Scientist: A phenylalanine on one of the target's helices sits close to a tyrosine and another phenylalanine, making an aromatic patch. The target is a four helix bundle protein from Weeksellaceae, and the design is a 78-residue minibinder.

The target sequence is: MNKIKINLDKSNLNAIVYILMNFEIPVEASNFAFKALLSICEDVCIKLEKKAITERKNTKNFNISLKYFEAFALENVLRLFLDQNNEEHYILNSARLVANQINAKL

The starting binder is: SPEYFIRLARALMEYAEDLGEEFEEEMRRLRSSGSGEGGEEDYEERRRYMRERYERSEELKELAREILEEAAAEERRQ

Modelled complex:
């Protein structure tokens, strides 16, 4: 079973964790299917938080392996975040980087 | 788009299957160690957590099936 790998540095990873912990759901995006994707992202957030601790002193890029459903859910949440936010330039760039990598591999 | 919803249903089904596998593994572990474990309250909390994940697994399978049926109907209308 092949996993989807994303390549990023610790700052990108911290930005993704920040998004997952702080993003508020718009009303029209809170249907049953999207609630399930958010549930997947709760589990993904825990995985990413642990990775961020492990890599906290790493100055190089590293890979994170995601199952198909984890990658799909993460891309969807990041795309919704990008549609709703245009203020934090670095955080937006990190979200684009990860979402685009996932999209290329799904 | 029907393609998007088919991918969504695939993702939800795979997640549900993953939760179901975790439940089956944990039940096997509990049966093999049932009389010798300490921390009865921790054991019951773990069982409750796993039951909630199993129920969620079943709900996700139902949702995935509904999504696939709607996507198939949409394709026929196009």
């Amino acid at each position: 079973m092949n996993k989807i790998k994303i390549n990023l540095d610790k700052s990108n990873l911290n930005a993704i964790v920040y998004i997952l912990m702080n993003f508020e759901i718009p009303v029209e995006a809170s249907n049953f299917a999207f609630k399930a994707l958010l549930s997947i992202c709760e589990d993904v957030c825990i995985k990413l938080e642990k990775k961020a601790i492990t890599e906290r002193k790493n100055t190089k890029n590293f890979n994170i392996s995601l199952k198909y459903f984890e990658a799909f859910a993460l891309e969807n949440v990041l795309r919704l975040f990008l549609d709703q936010n245009n203020e934090e330039h670095y955080i937006l760039n990190s979200a684009r980087l990860v979402a685009n990598q996932i999209n290329a591999k799904l | 788009s029907p393609e998007y919803f088919i991918r969504l249903a695939r993702a939800l089904m795979e997640y549900a299957e993953d939760l179901g596998e975790e439940f089956e593994e944990e039940m096997r572990r509990l049966r093999s160690s049932g009389s010798g474990e300490g921390g009865e309250e921790d054991y019951e909390e773990r069982r409750r957590y796993m039951r909630e994940r199993y129920e969620r697994s079943e709900e996700l399978k139902e949702l995935a099936r509904e999504i696939l049926e709607e996507a198939a109907a949409e394709e026929r209308r196009q």

How do they meet?

Colleague: Every structure and outcome here is a computed prediction, with nothing measured at the bench. That phenylalanine is target Phe72, and its companions are Tyr68 and Phe69. The binder's first helix lies across them, while its second reaches target Phe32, Ala33, Ser39 and Asp43. Each trial is compared with the parent, the best design so far.

Scientist: What happens with Tyr4 to Leu and Arg7 to Trp, in the binder's first helix?

Colleague: The pair is predicted to be strongly deleterious, so the parent stays. Tyr4 rests against target Phe72 and hydrogen bonds to Asn76, while Arg7 grazes target Tyr68, Phe72 and Leu106. Leucine cannot make that hydrogen bond, but the variant cannot be placed reliably, and this trial doesn't separate the mutations.

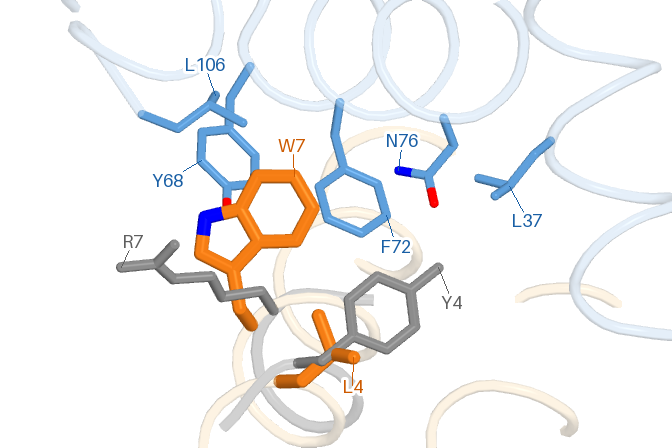
Tyr4 to Leu and Arg7 to Trp laid onto the parent's pose, old side chains gray and new orange, with target Tyr68, Phe72 and Asn76 in blue. Dashes in these pictures mark polar contacts in a single prediction; only those that persist from model to model count as bonds in the text.

Scientist: And Leu63 to Gly with Glu66 to Gln, in the second helix?

Colleague: The modelled interface improves, and both mutations carry forward. Leu63 lies against target Phe32 and Ala33, whereas glycine only brushes Phe32. Neither residue at 66 holds a lasting contact. Elsewhere, binder Glu14 meets target Phe69, and binder Tyr15 hydrogen bonds to target Ser39. Removing bulk may let the helices settle differently, though neither mutation can be credited alone.

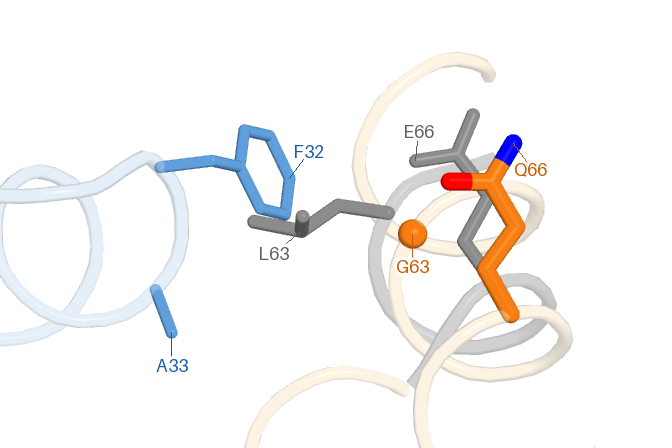
Leu63 to Gly and Glu66 to Gln, with target Phe32 and Ala33.

Scientist: What about Leu60 to Ala, on the same helix?

Colleague: It outperforms the parent in silico and replaces it. Leucine leans on target Phe32, while alanine just reaches Ala36. Binder Leu12 now meets target Ala36, and binder Arg53 pairs with target Asp43. Binder Tyr15 trades its hydrogen bond to target Ser39 for packing, and binder Leu8 and Glu14 lose touch with target Ala33 and Tyr68, respectively. A smaller side chain facing Phe32 plausibly allows a better overall fit.

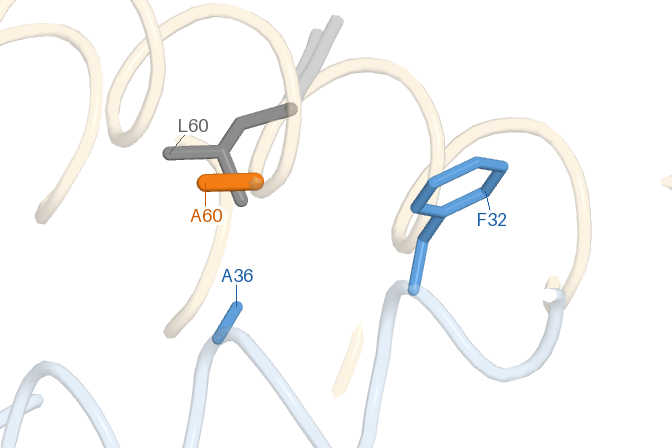
Leu60 to Ala, with target Phe32 and Ala36.

Scientist: How does Leu8 to Tyr fare, in the first helix?

Colleague: It is a predicted gain and joins the parent. Tyrosine keeps leucine's contacts with target Leu37 and Phe72, adds Ala33, and hydrogen bonds to the backbone of Ala33 and Phe34. Binder Gln66 also bonds to the target backbone at Ser30, Phe32 and Ala33, although binder Tyr15 loses its bond to target Asp43. The longer, aromatic side chain seems to span this hydrophobic site better.

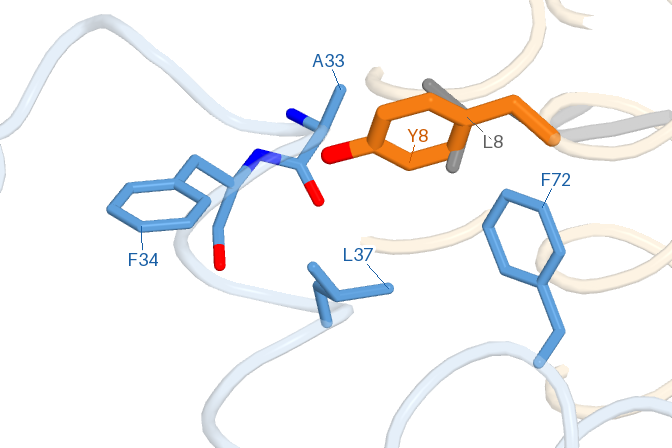
Leu8 to Tyr, with target Ala33, Phe34, Leu37 and Phe72.

Scientist: What does Glu59 to Ile do in the second helix?

Colleague: It is predicted to be neutral and is not kept. Both residues touch target Phe32, but isoleucine gives up the salt bridge to Lys35. A new hydrogen bond from binder Arg56 to the backbone of target Ser39 may compensate.

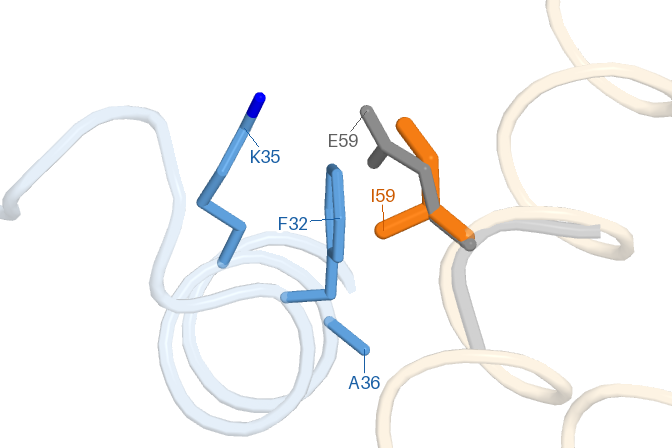
Glu59 to Ile, with target Phe32, Lys35 and Ala36.

Scientist: Back in the first helix, what about Tyr4 to Trp?

Colleague: The modelled interface holds level, so Tyr4 stays. Tryptophan likewise covers target Phe72 and hydrogen bonds to Asn76, and binder Arg7 picks up target Tyr68. Either aromatic ring with a polar group appears to serve.

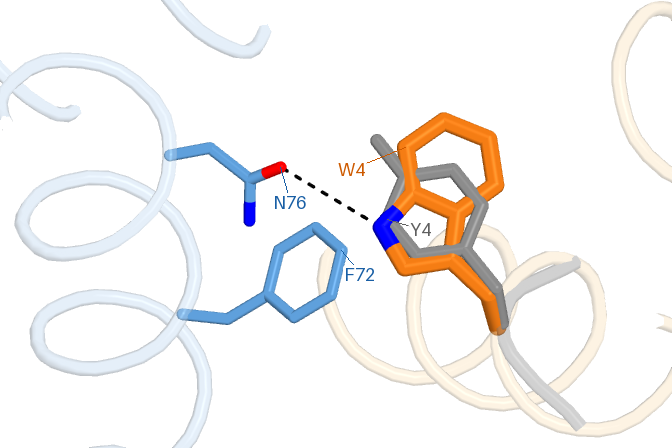
Tyr4 to Trp, with target Phe72 and Asn76.

Scientist: And Tyr8 to Phe, which removes the hydroxyl?

Colleague: It ties with the parent in silico, and Tyr8 remains. The bonds to the target backbone disappear, but the ring still sits against Ala33, Leu37 and Phe72, and binder Tyr15 regains its bond to target Asp43. That suggests the ring matters more than the hydroxyl.

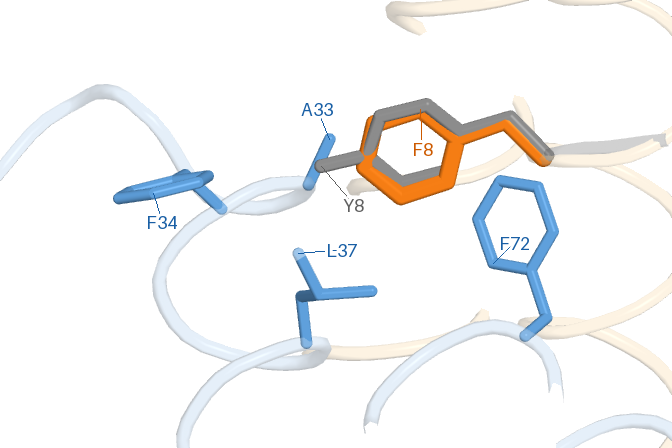
Tyr8 to Phe, with target Ala33, Phe34, Leu37 and Phe72.

Scientist: What of Arg28 to Ala in the first helix, with Gly39 to Thr in the binder's loop?

Colleague: There is no predicted gain or loss, and neither is retained. Neither position engages the target consistently, before or after, which probably explains it.

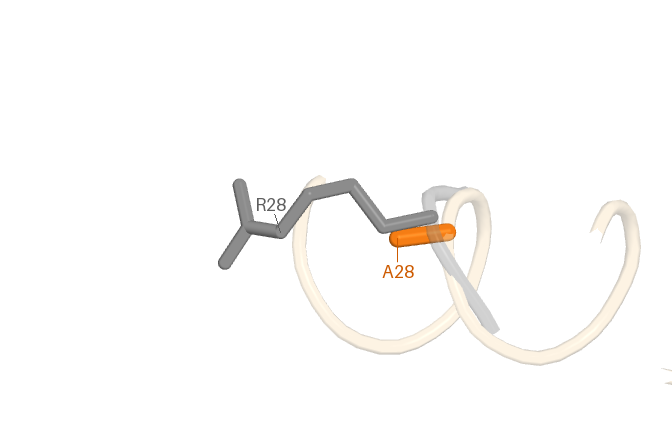
Arg28 to Ala, with no target residue near enough to draw.

Scientist: How about Glu14 to Asp, in the first helix?

Colleague: The prediction is neutral, leaving the parent unchanged. Glutamate skims target Met1, Tyr68 and Phe69, while the shorter aspartate settles against Phe69. Binder Tyr8 loses its backbone bond to target Phe34, with no evident net cost.

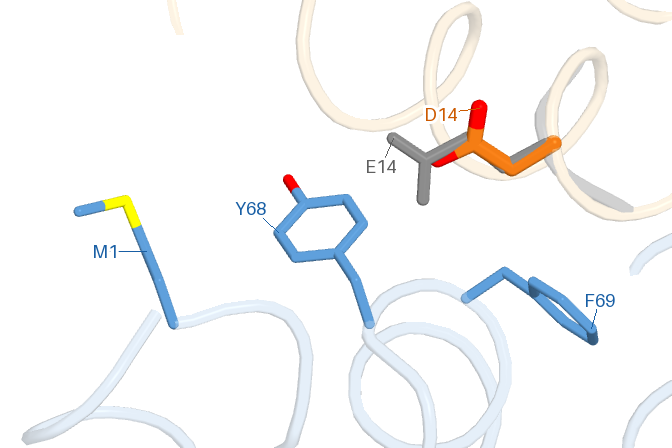
Glu14 to Asp, with target Met1, Tyr68 and Phe69.

Scientist: And Glu14 to Arg, together with Arg53 to Asn in the second helix?

Colleague: That variant underperforms in silico and is dropped. Arg14 lies against target Met1 and Phe69, but Asn53 loses arginine's salt bridge to target Asp43, and binder Arg56 comes away from target Ser39. The missing charge pair is a plausible cause, though Arg14 could contribute.

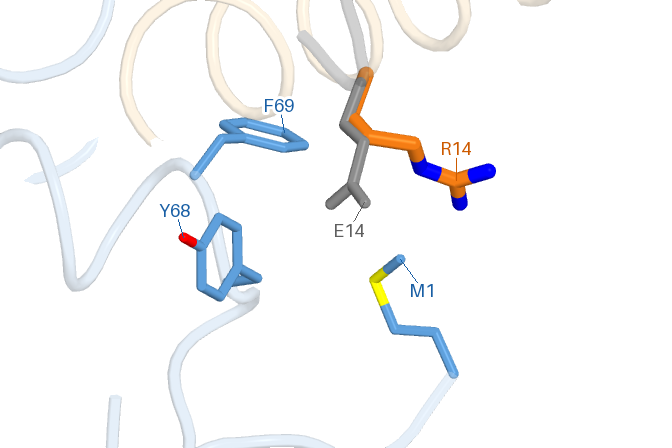
Glu14 to Arg, with target Met1, Tyr68 and Phe69.

Scientist: What follows from Leu12 to Ile, in the first helix?

Colleague: A large predicted loss, so Leu12 stays. Leucine nestles against target Ala33 and Ala36, whereas isoleucine only grazes Ala36 and Ile40. Binder Tyr8 also loses its bond to target Phe34, and binder Arg56 its contact with target Ser39. Isoleucine branches nearer the backbone, which may prevent a close fit against those small alanines.

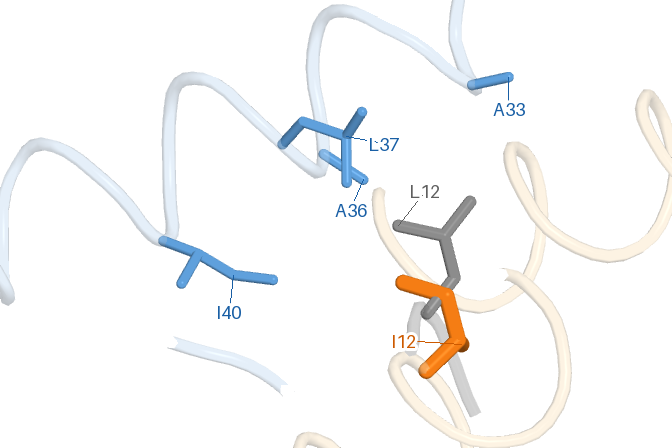
Leu12 to Ile, with target Ala33, Ala36, Leu37 and Ile40.

Scientist: What about Arg53 to Lys and Arg56 to Ile, in the second helix?

Colleague: The modelled interface deteriorates sharply, and both arginines stay. Lys53 still pairs with target Asp43 and adds hydrogen bonds to Ser39. Ile56, however, exchanges salt bridges with target Glu42 and Asp43 for packing against Lys35 and Ala36. Binder Arg7, Tyr8 and Leu12 lose contacts too. Removing a positive charge beside the acidic patch seems the likelier cause, but the mutations aren't tested separately.

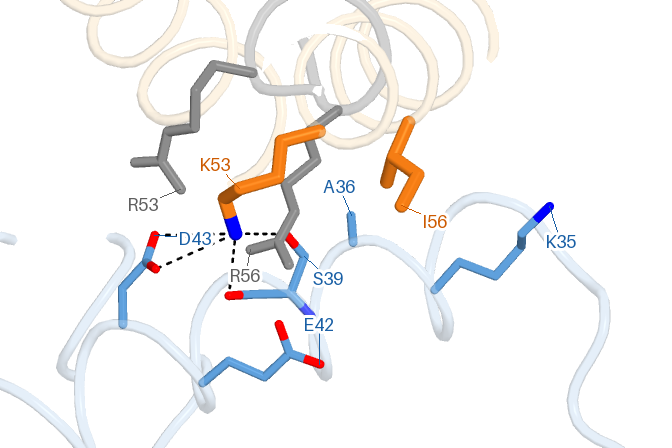
Arg53 to Lys and Arg56 to Ile, with target Lys35, Ala36, Ser39, Glu42 and Asp43.

Scientist: And Asp18 to Glu, in the first helix?

Colleague: It matches the parent in silico and is not adopted. Both acids form a salt bridge with target Lys67 and touch Phe69. Glutamate also lies along the lysine, without apparent benefit.

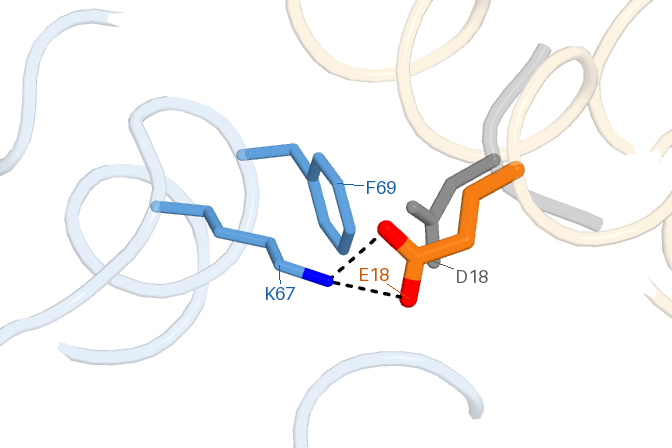
Asp18 to Glu, with target Lys67 and Phe69.

Scientist: What does Arg7 to Trp do alone?

Colleague: It is predicted to be neutral, so Arg7 remains. Contact with target Phe72 gives way to a hydrogen bond from the binder backbone to target Tyr68. This points toward Tyr4 to Leu as the trouble in the first trial, although the parent has changed since.

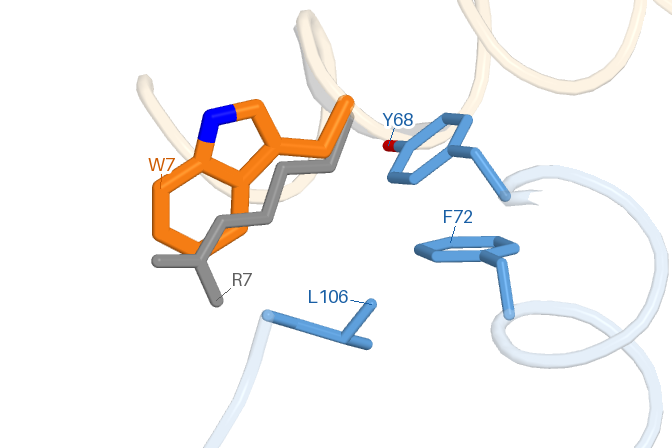
Arg7 to Trp, with target Tyr68, Phe72 and Leu106.

Scientist: How about Arg10 to Ile, a turn along that helix?

Colleague: The modelled interface is about as good, and the parent stands. Both side chains rest on target Tyr68, so that contact seems not to need a charge.

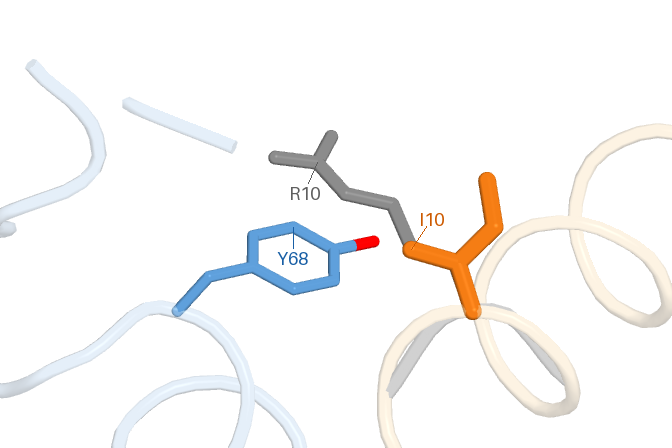
Arg10 to Ile, with target Tyr68.

Scientist: And Arg7 to Tyr?

Colleague: It comes out even in silico and is set aside. Tyrosine keeps the contact with target Phe72, and its backbone hydrogen bonds to target Tyr68, yet the extra bond brings no clear advantage.

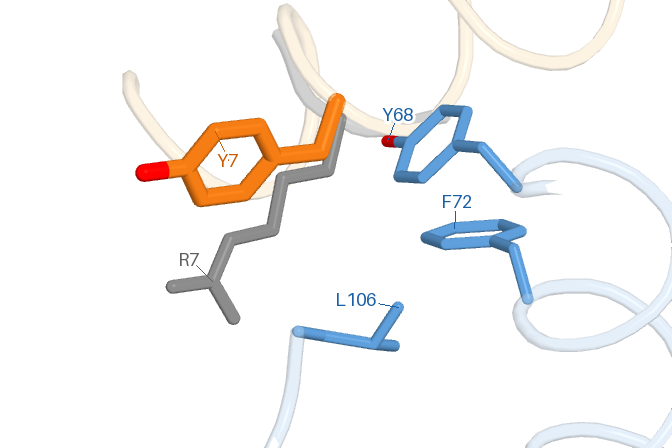
Arg7 to Tyr, with target Tyr68, Phe72 and Leu106.

Scientist: What if Tyr4 to Trp comes with Arg7 to Gln?

Colleague: Together they are predicted to be neutral, and neither carries forward. Trp4 preserves the contacts with target Phe72 and Asn76. Gln7 still touches Phe72 and bonds through its backbone to target Tyr68. Position 7 looks permissive.

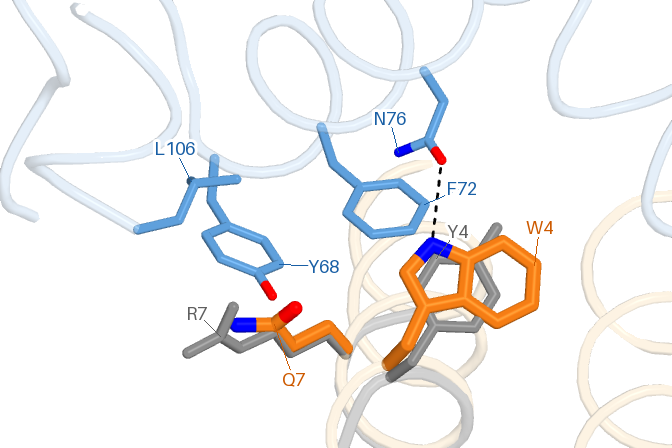
Tyr4 to Trp and Arg7 to Gln, with target Tyr68, Phe72 and Asn76.

Scientist: What about Ala11 to Thr with Glu14 to Asp, both in the first helix?

Colleague: The prediction hardly moves, so the parent is kept. Ala11 touches target Tyr68, Phe69 and Phe72, while threonine retains only the phenylalanines and Asp14 meets Phe69. Binder Tyr15 regains its bond to target Asp43, but binder Tyr8 and Arg10 lose target Phe34 and Tyr68, respectively. These shifts may cancel.

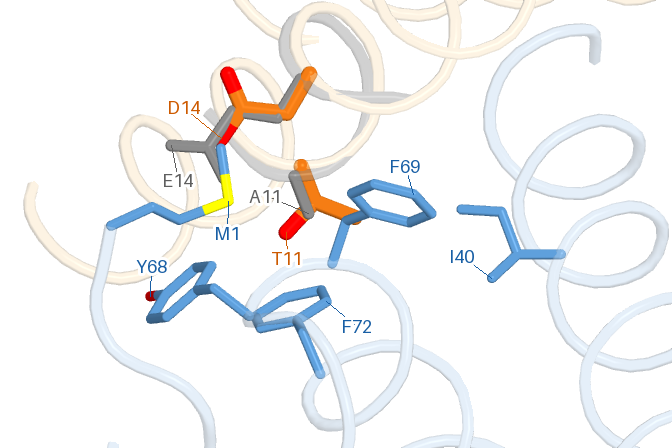
Ala11 to Thr and Glu14 to Asp, with target Tyr68, Phe69 and Phe72.

Scientist: And Arg10 to Trp?

Colleague: It performs like the parent in silico and is not kept. Tryptophan lies against target Tyr68, as arginine does, and the large ring appears to add little.

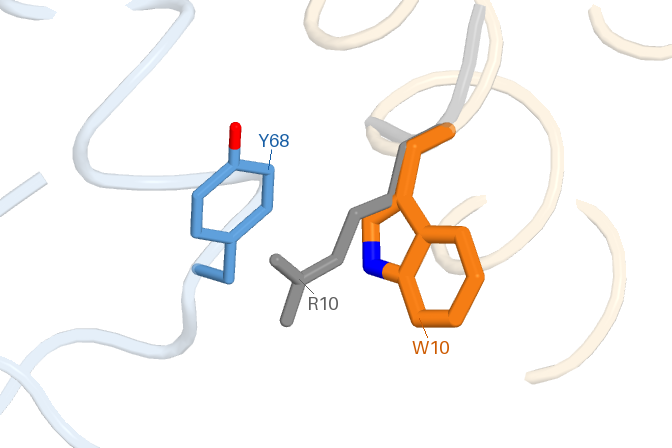
Arg10 to Trp, with target Tyr68.

Scientist: Which design is best overall?

Colleague: The one carrying Leu8 to Tyr, Leu60 to Ala, Leu63 to Gly and Glu66 to Gln. It far outperforms the start in silico, and its interface is predicted with confidence.

Its sequence is: SPEYFIRYARALMEYAEDLGEEFEEEMRRLRSSGSGEGGEEDYEERRRYMRERYERSEEAKEGARQILEEAAAEERRQ

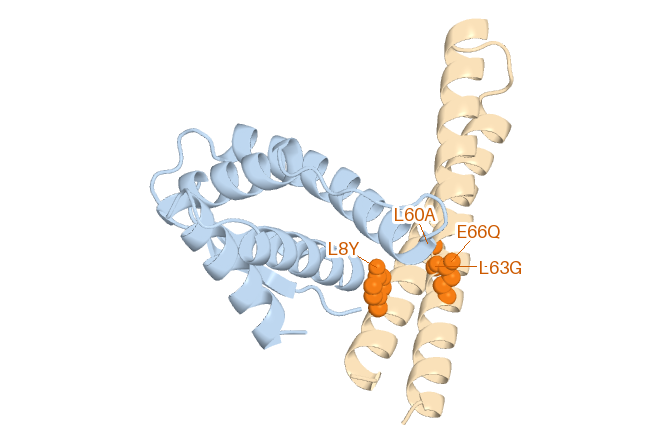
The final complex, target pale blue and binder pale orange, with side chains that differ from the start as orange spheres.

Scientist: So what does this target want from a binder?

Colleague: On the binder's first helix, the predictions favor a hydrogen-bonding aromatic at 4 for target Phe72 and Asn76, an aromatic at 8 for Ala33, Leu37 and Phe72, and leucine at 12 against Ala33 and Ala36. A small residue at 11 fits the aromatic patch, binder Tyr15 covers target Ile40 and Phe69, and either acid at 18 pairs with target Lys67. Positions 7 and 10 tolerate variety.

On the second helix, they favor positive charges at 53 and 56 facing target Glu42 and Asp43, and small residues at 60 and 63 near target Phe32, alongside glutamine at 66 reaching the target backbone. They argue against isoleucine at 12 and, less certainly because those mutations come in pairs, against leucine at 4 or uncharged residues at 53 and 56.